User: The target is Veg protein from the Terrabacteria group.

Target sequence: MNISDIRDEIKSLVNKEIMLKVSGSRAKTTMMKGIVNEVYSNIFTVLVDGVNKSFTYADVAIGDVCIYHM

Starting nanobody, numbered sequentially along the chain: QVQLQESGGGLVQAGGSLRLSCAASGRNVDRYTFGWFRQAPGKEREFVAAISPSGGRTKYVDSVKGRFTISRDNSKNTVYLEMNSLKPEDTAVYYCGATGILLLVQVTPESIAYWGQGTQVTVSS

Model: Every structure and binding outcome here is a prediction, with no measurements behind it.

User: Is binding worse or better with the nanobody's glycine 100 to glutamine and valine 105 to leucine?

Model: Worse, as predicted, so the starting design stays the template. In CDR3, Gln100 keeps the backbone hydrogen bond to target His69. Leu105 keeps valine's contacts with target Ile6 and Glu9 and adds Asp5. These contacts don't explain the decline.

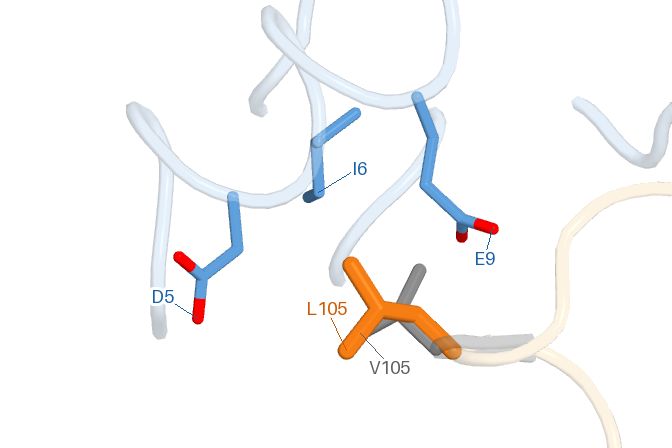
Valine 105 to leucine beside target Asp5, Ile6 and Glu9, with the old side chain gray, the new one orange and target residues blue. These views use one predicted model apiece and draw its polar contacts as dashes; the discussion ignores those that don't recur across predictions.

User: What is the expected effect of glutamine 106 to aspartate?

Model: It is expected to diminish binding greatly. Gln106 hydrogen-bonds to the target backbone at Val60, Val65 and Ile67 and packs against Val60 and Cys66. Asp106 only grazes Met1 and Val60, probably because it is shorter and cannot donate hydrogen bonds as an amide does.

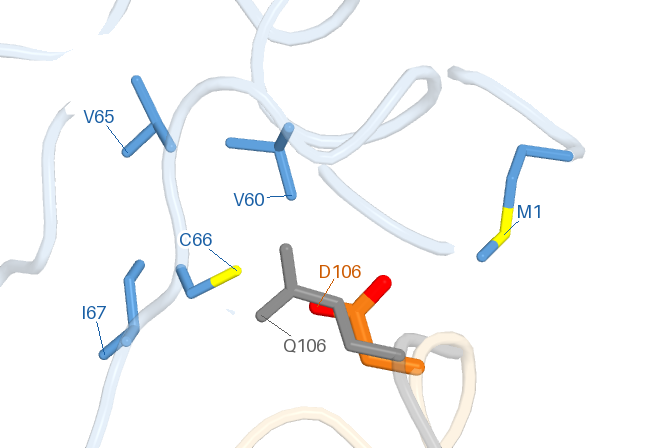
Glutamine 106 to aspartate near target Val60, Val65, Cys66 and Ile67.

User: Does leucine 102 to isoleucine loosen the hold on the target?

Model: Yes, the predicted hold is reduced. Both residues touch target Leu13, Ile67, Tyr68 and His69 and make a backbone hydrogen bond with Ile67. The contacts offer no explanation, though branching nearer the backbone may fit less well.

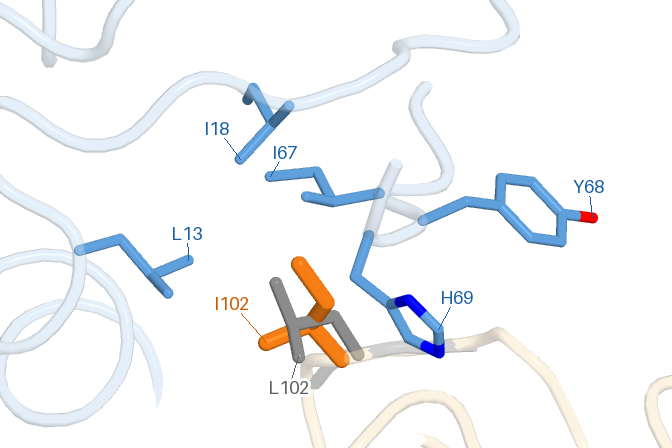
Leucine 102 to isoleucine among target Leu13, Ile67, Tyr68 and His69.

User: Up, down or flat: binding after arginine 57 to lysine, isoleucine 101 to leucine and leucine 103 to glycine?

Model: Far down in the prediction, with no reliable binding arrangement. In the template, CDR2's Arg57 forms a salt bridge with target Glu9, Ile101 rests on Tyr68, and Leu103 packs against Glu9, Ile10 and Ile67. Losing Leu103's hydrophobic side chain is a plausible cause, but it isn't tested alone.

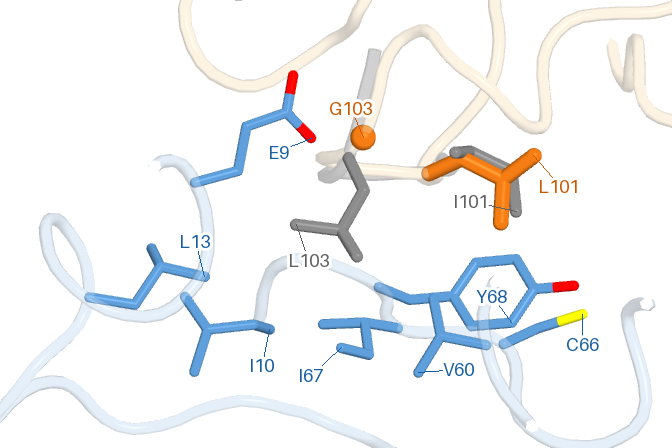
Isoleucine 101 to leucine and leucine 103 to glycine near target Glu9, Ile10, Ile67 and Tyr68.

User: What happens with arginine 31 to lysine and leucine 104 to methionine?

Model: Predicted binding increases, and this becomes the template. In CDR1, Arg31's packing on target His69 gives way to a hydrogen bond from Lys31's backbone. Met104, like leucine, lies against target Glu9 and bonds to it through the backbone. Either swap could be responsible.

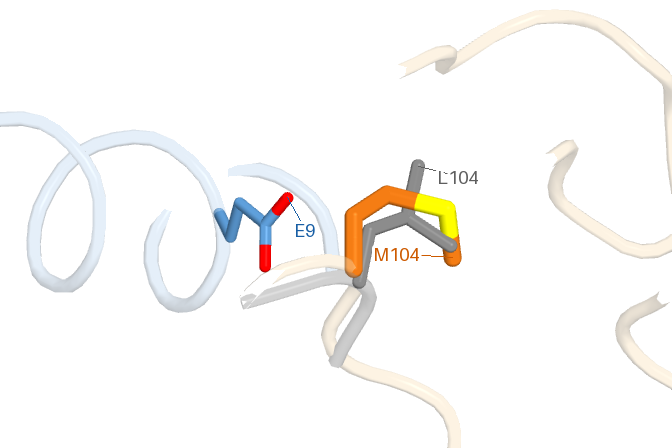
Leucine 104 to methionine beside target Glu9.

User: True or false: arginine 57 to histidine changes binding very little.

Model: False; modelled binding improves, and His57 joins the template. Arginine makes a salt bridge with target Glu9 and a hydrogen bond to Ser12, whereas histidine simply packs against Glu9. The contacts don't account for the gain, but the salt bridge appears dispensable.

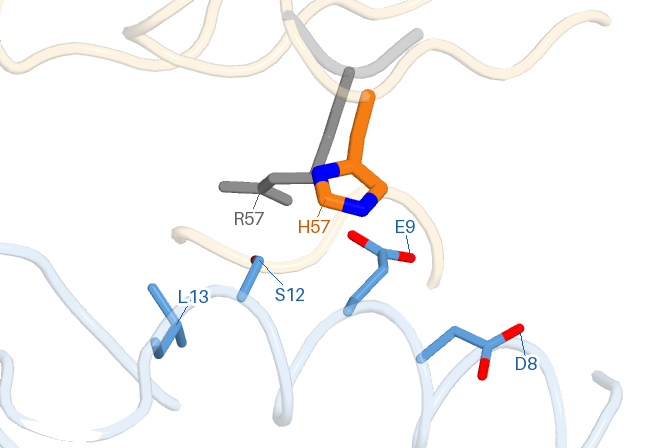
Arginine 57 to histidine near target Asp8, Glu9 and Ser12.

User: Worse or better with serine 54 to isoleucine, methionine 104 to threonine and valine 105 to histidine?

Model: Better, by prediction, and all three enter the template. In CDR2, Ser54 has no steady contact, while Ile54 packs on target Ser12 and Leu13. Thr104 adds a side-chain hydrogen bond to target Glu9. His105 also bonds to Glu9, keeps Ile6 and trades Met1 for Asp5. Elsewhere, His57 reaches target Asp8 and Leu102 reaches Ile18. Hydrogen-bond donors around the acidic glutamate and extra hydrophobic cover may both help.

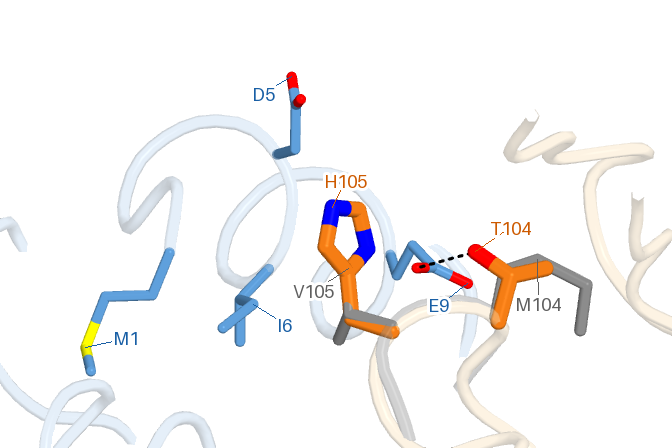
Valine 105 to histidine and methionine 104 to threonine near target Asp5, Ile6 and Glu9.

User: What should I expect from serine 52 to glycine, glycine 100 to glutamate and threonine 104 to leucine?

Model: Expect much weaker binding. Position 52 loses a faint touch on target Glu9, while Glu100 keeps its backbone bond to His69 and adds packing there. Leu104 gives up threonine's side-chain bond to Glu9, and Leu102 loses target Ile18. Those losses may contribute, though no swap is isolated.

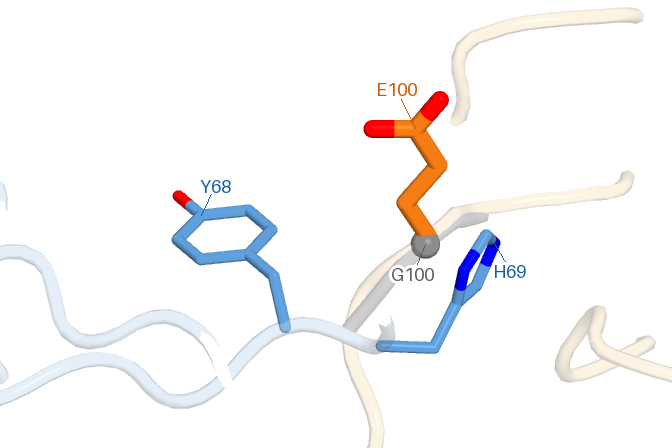
Glycine 100 to glutamate beside target Tyr68 and His69.

User: Do isoleucine 101 to leucine, leucine 103 to phenylalanine and threonine 104 to isoleucine weaken the hold?

Model: Yes, the computed hold drops sharply. Leu101 adds target Cys66, Phe103 adds Met1, Ile6 and Val60, and His105 gains bonds to the backbone of Val60 and Ala61. But Ile104 loses Glu9 entirely and only brushes Met1, Ile54 leaves Ser12 and Leu13, and His57 leaves Asp8. The bulky ring may shift the binder, so added contacts need not mean a better fit.

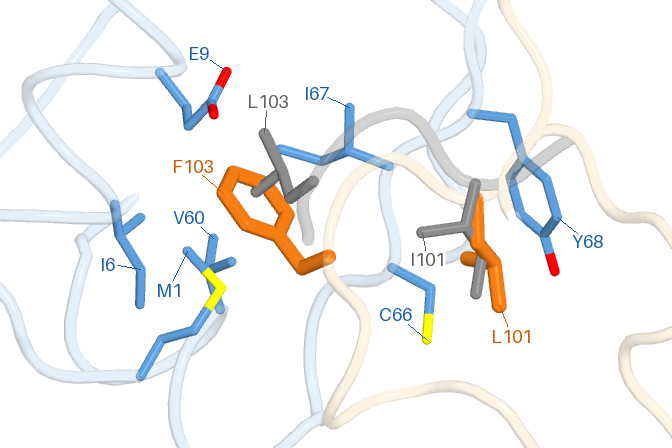
Leucine 103 to phenylalanine and isoleucine 101 to leucine near target Ile6, Val60, Cys66 and Tyr68.

User: Up, down or flat after glycine 55 to glutamate, leucine 102 to glutamate and threonine 104 to valine?

Model: Down, the prediction says. Position 55 loses its light contact with target Ser12. Glu102 gains a bond to His69's backbone but loses Ile18, and brings a charge among hydrophobic residues. Val104, lacking a hydroxyl, keeps only the backbone bond to Glu9. His105 gains a backbone bond to Glu9, while His57 loses Asp8. The misplaced charge and missing hydroxyl are both possible causes.

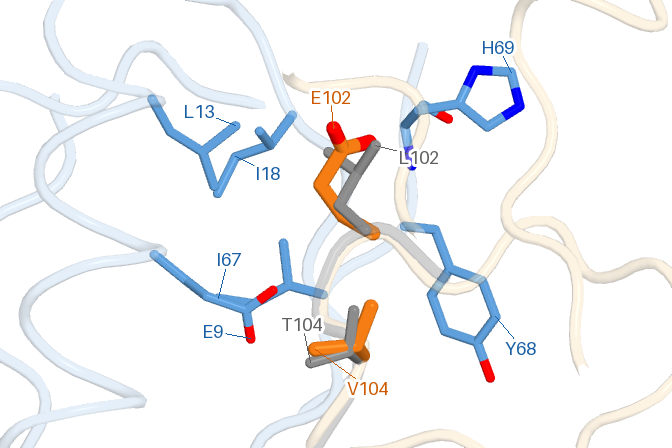
Leucine 102 to glutamate and threonine 104 to valine near target Glu9, Leu13, Ile18 and His69.

User: What happens with isoleucine 54 to glutamine and leucine 103 to asparagine?

Model: Predicted binding falls steeply, and no dependable complex emerges. Both swaps put polar amides where hydrophobic side chains pack: Ile54 on target Ser12 and Leu13, and Leu103 on Glu9, Ile10 and Ile67. That mismatch probably matters.

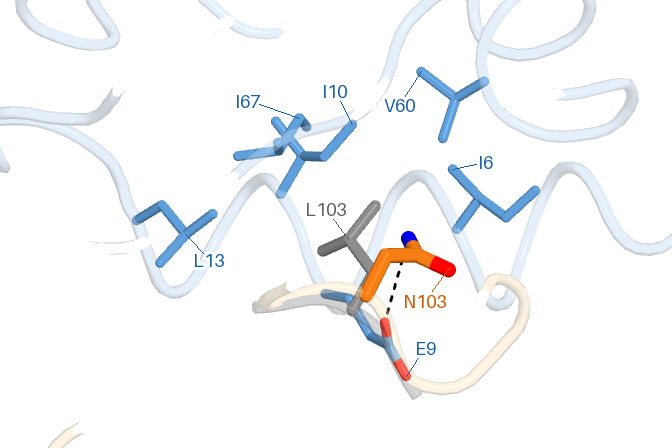
Leucine 103 to asparagine near target Glu9, Ile10 and Ile67.

User: True or false: leucine 102 to phenylalanine with glutamine 106 to leucine makes little difference.

Model: False; modelled binding deteriorates greatly, leaving the binder's placement uncertain. Leucine cannot make Gln106's side-chain bonds to the target backbone, and phenylalanine may crowd Leu102's site by target Leu13 and Ile18.

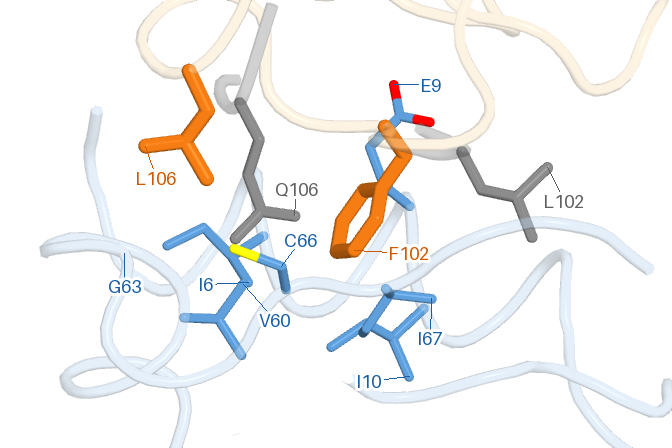
Leucine 102 to phenylalanine and glutamine 106 to leucine near target Val60, Cys66 and Ile67.

User: Worse or better with leucine 103 to asparagine and histidine 105 to asparagine?

Model: Far worse in the prediction, with no trustworthy docking. His105's packing on target Asp5 and Ile6 and its bond to Glu9 may be missed. Still, both rounds with Asn103 end this way, suggesting that target Ile10 and Ile67 need a nonpolar partner.

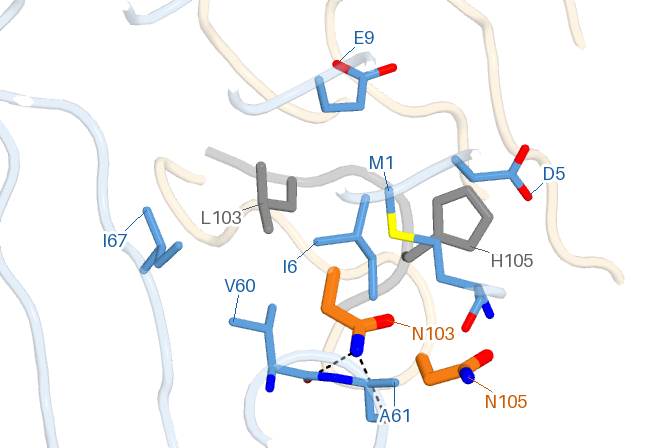
Leucine 103 to asparagine and histidine 105 to asparagine near target Asp5, Ile6, Glu9 and Ile67.

User: What is the expected effect of isoleucine 54 to glycine, glycine 100 to asparagine and leucine 102 to valine?

Model: They are expected to diminish binding. Gly54 loses target Ser12 and Leu13, the shorter Val102 misses Ile18, and His57 loses Asp8 and a hydrogen bond it makes to Ser12 in the template. Asn100 keeps the backbone bond to His69 and adds packing, apparently too little to compensate.

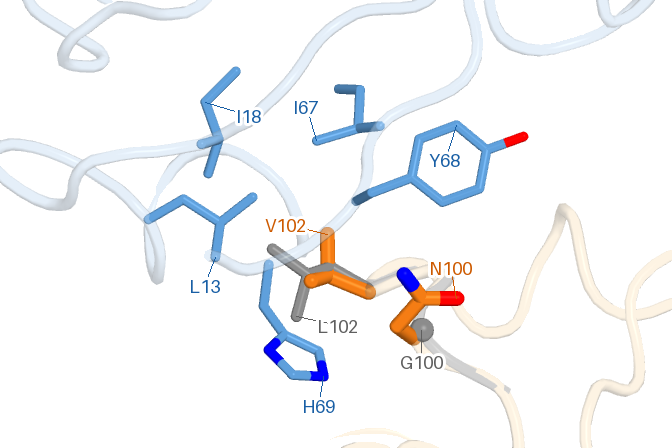
Leucine 102 to valine and glycine 100 to asparagine near target Leu13, Ile18 and His69.

User: Do tyrosine 32 to proline, leucine 103 to serine and threonine 104 to leucine reduce the hold?

Model: Yes, the predicted hold is greatly reduced, and no convincing complex forms. The swaps remove the CDR1 ring resting on target His69, the hydrophobic side chain against Ile10 and Ile67, and the hydroxyl bonding to Glu9. Any of these could contribute.

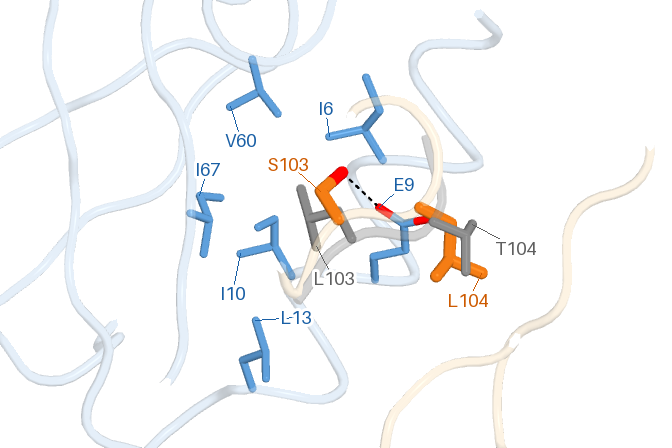
Leucine 103 to serine and threonine 104 to leucine near target Glu9, Ile10 and Ile67.

User: Up, down or flat after threonine 104 to lysine?

Model: Far down, as computed, with no reliable placement. Thr104 packs on target Glu9 and bonds to it through backbone and side chain, and an opposite charge is no substitute. Length alone is an unlikely explanation, since methionine is tolerated earlier; lysine's charge may be poorly accommodated.

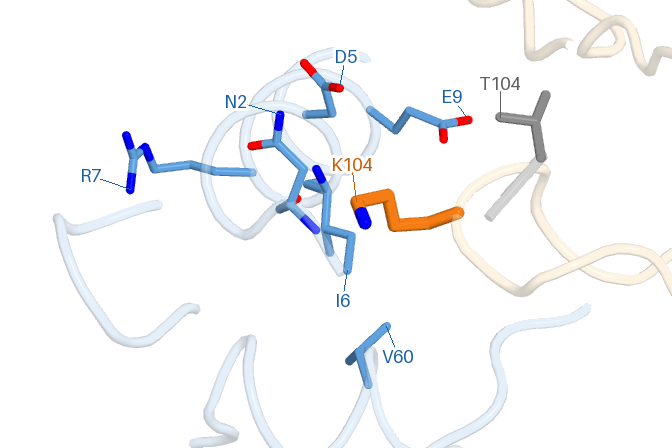
Threonine 104 to lysine, laid onto the template's pose, near target Asp5, Ile6, Arg7 and Glu9.

User: Which design is best overall, and what does this target want?

Model: The template from round seven, predicted to bind far better than the start and with a confidently modelled interface. It carries Lys31, Ile54, His57, Thr104 and His105.

Final sequence: QVQLQESGGGLVQAGGSLRLSCAASGRNVDKYTFGWFRQAPGKEREFVAAISPIGGHTKYVDSVKGRFTISRDNSKNTVYLEMNSLKPEDTAVYYCGATGILLTHQVTPESIAYWGQGTQVTVSS

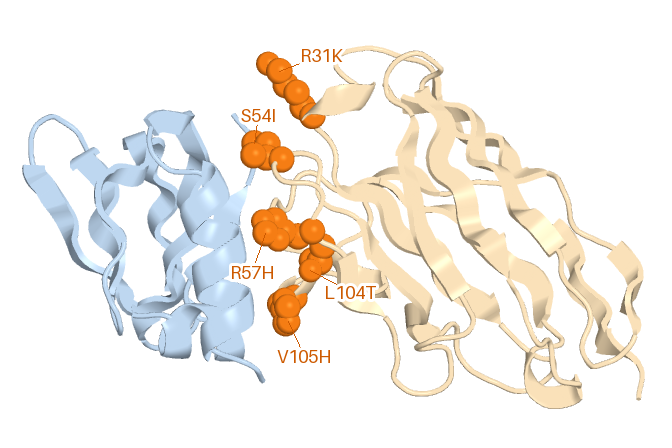
The final complex, with the target pale blue, the nanobody pale orange and side chains that differ from the start as orange spheres.

The predictions favor an interface carried by CDR3 positions 100 to 106. They favor leucine at 102 and 103, covering target Ile10, Leu13, Ile18 and Ile67, and glutamine at 106, bonding to the target backbone. Gly100 and Leu102 pair their backbones with target His69 and Ile67, while Ile101 rests on Tyr68. Around target Glu9 they favor compact hydrogen-bond donors, Thr104 and His105, with histidine preferred to arginine at 57. Hydrophobic Ile54 covers target Leu13, and Lys31 and Tyr32 meet His69.

The single swaps argue against isoleucine at 102, aspartate at 106 and lysine at 104. Less certainly, because they come with other swaps, the predictions disfavor small, polar or aromatic residues at 103, other replacements at 102, and larger residues at 100.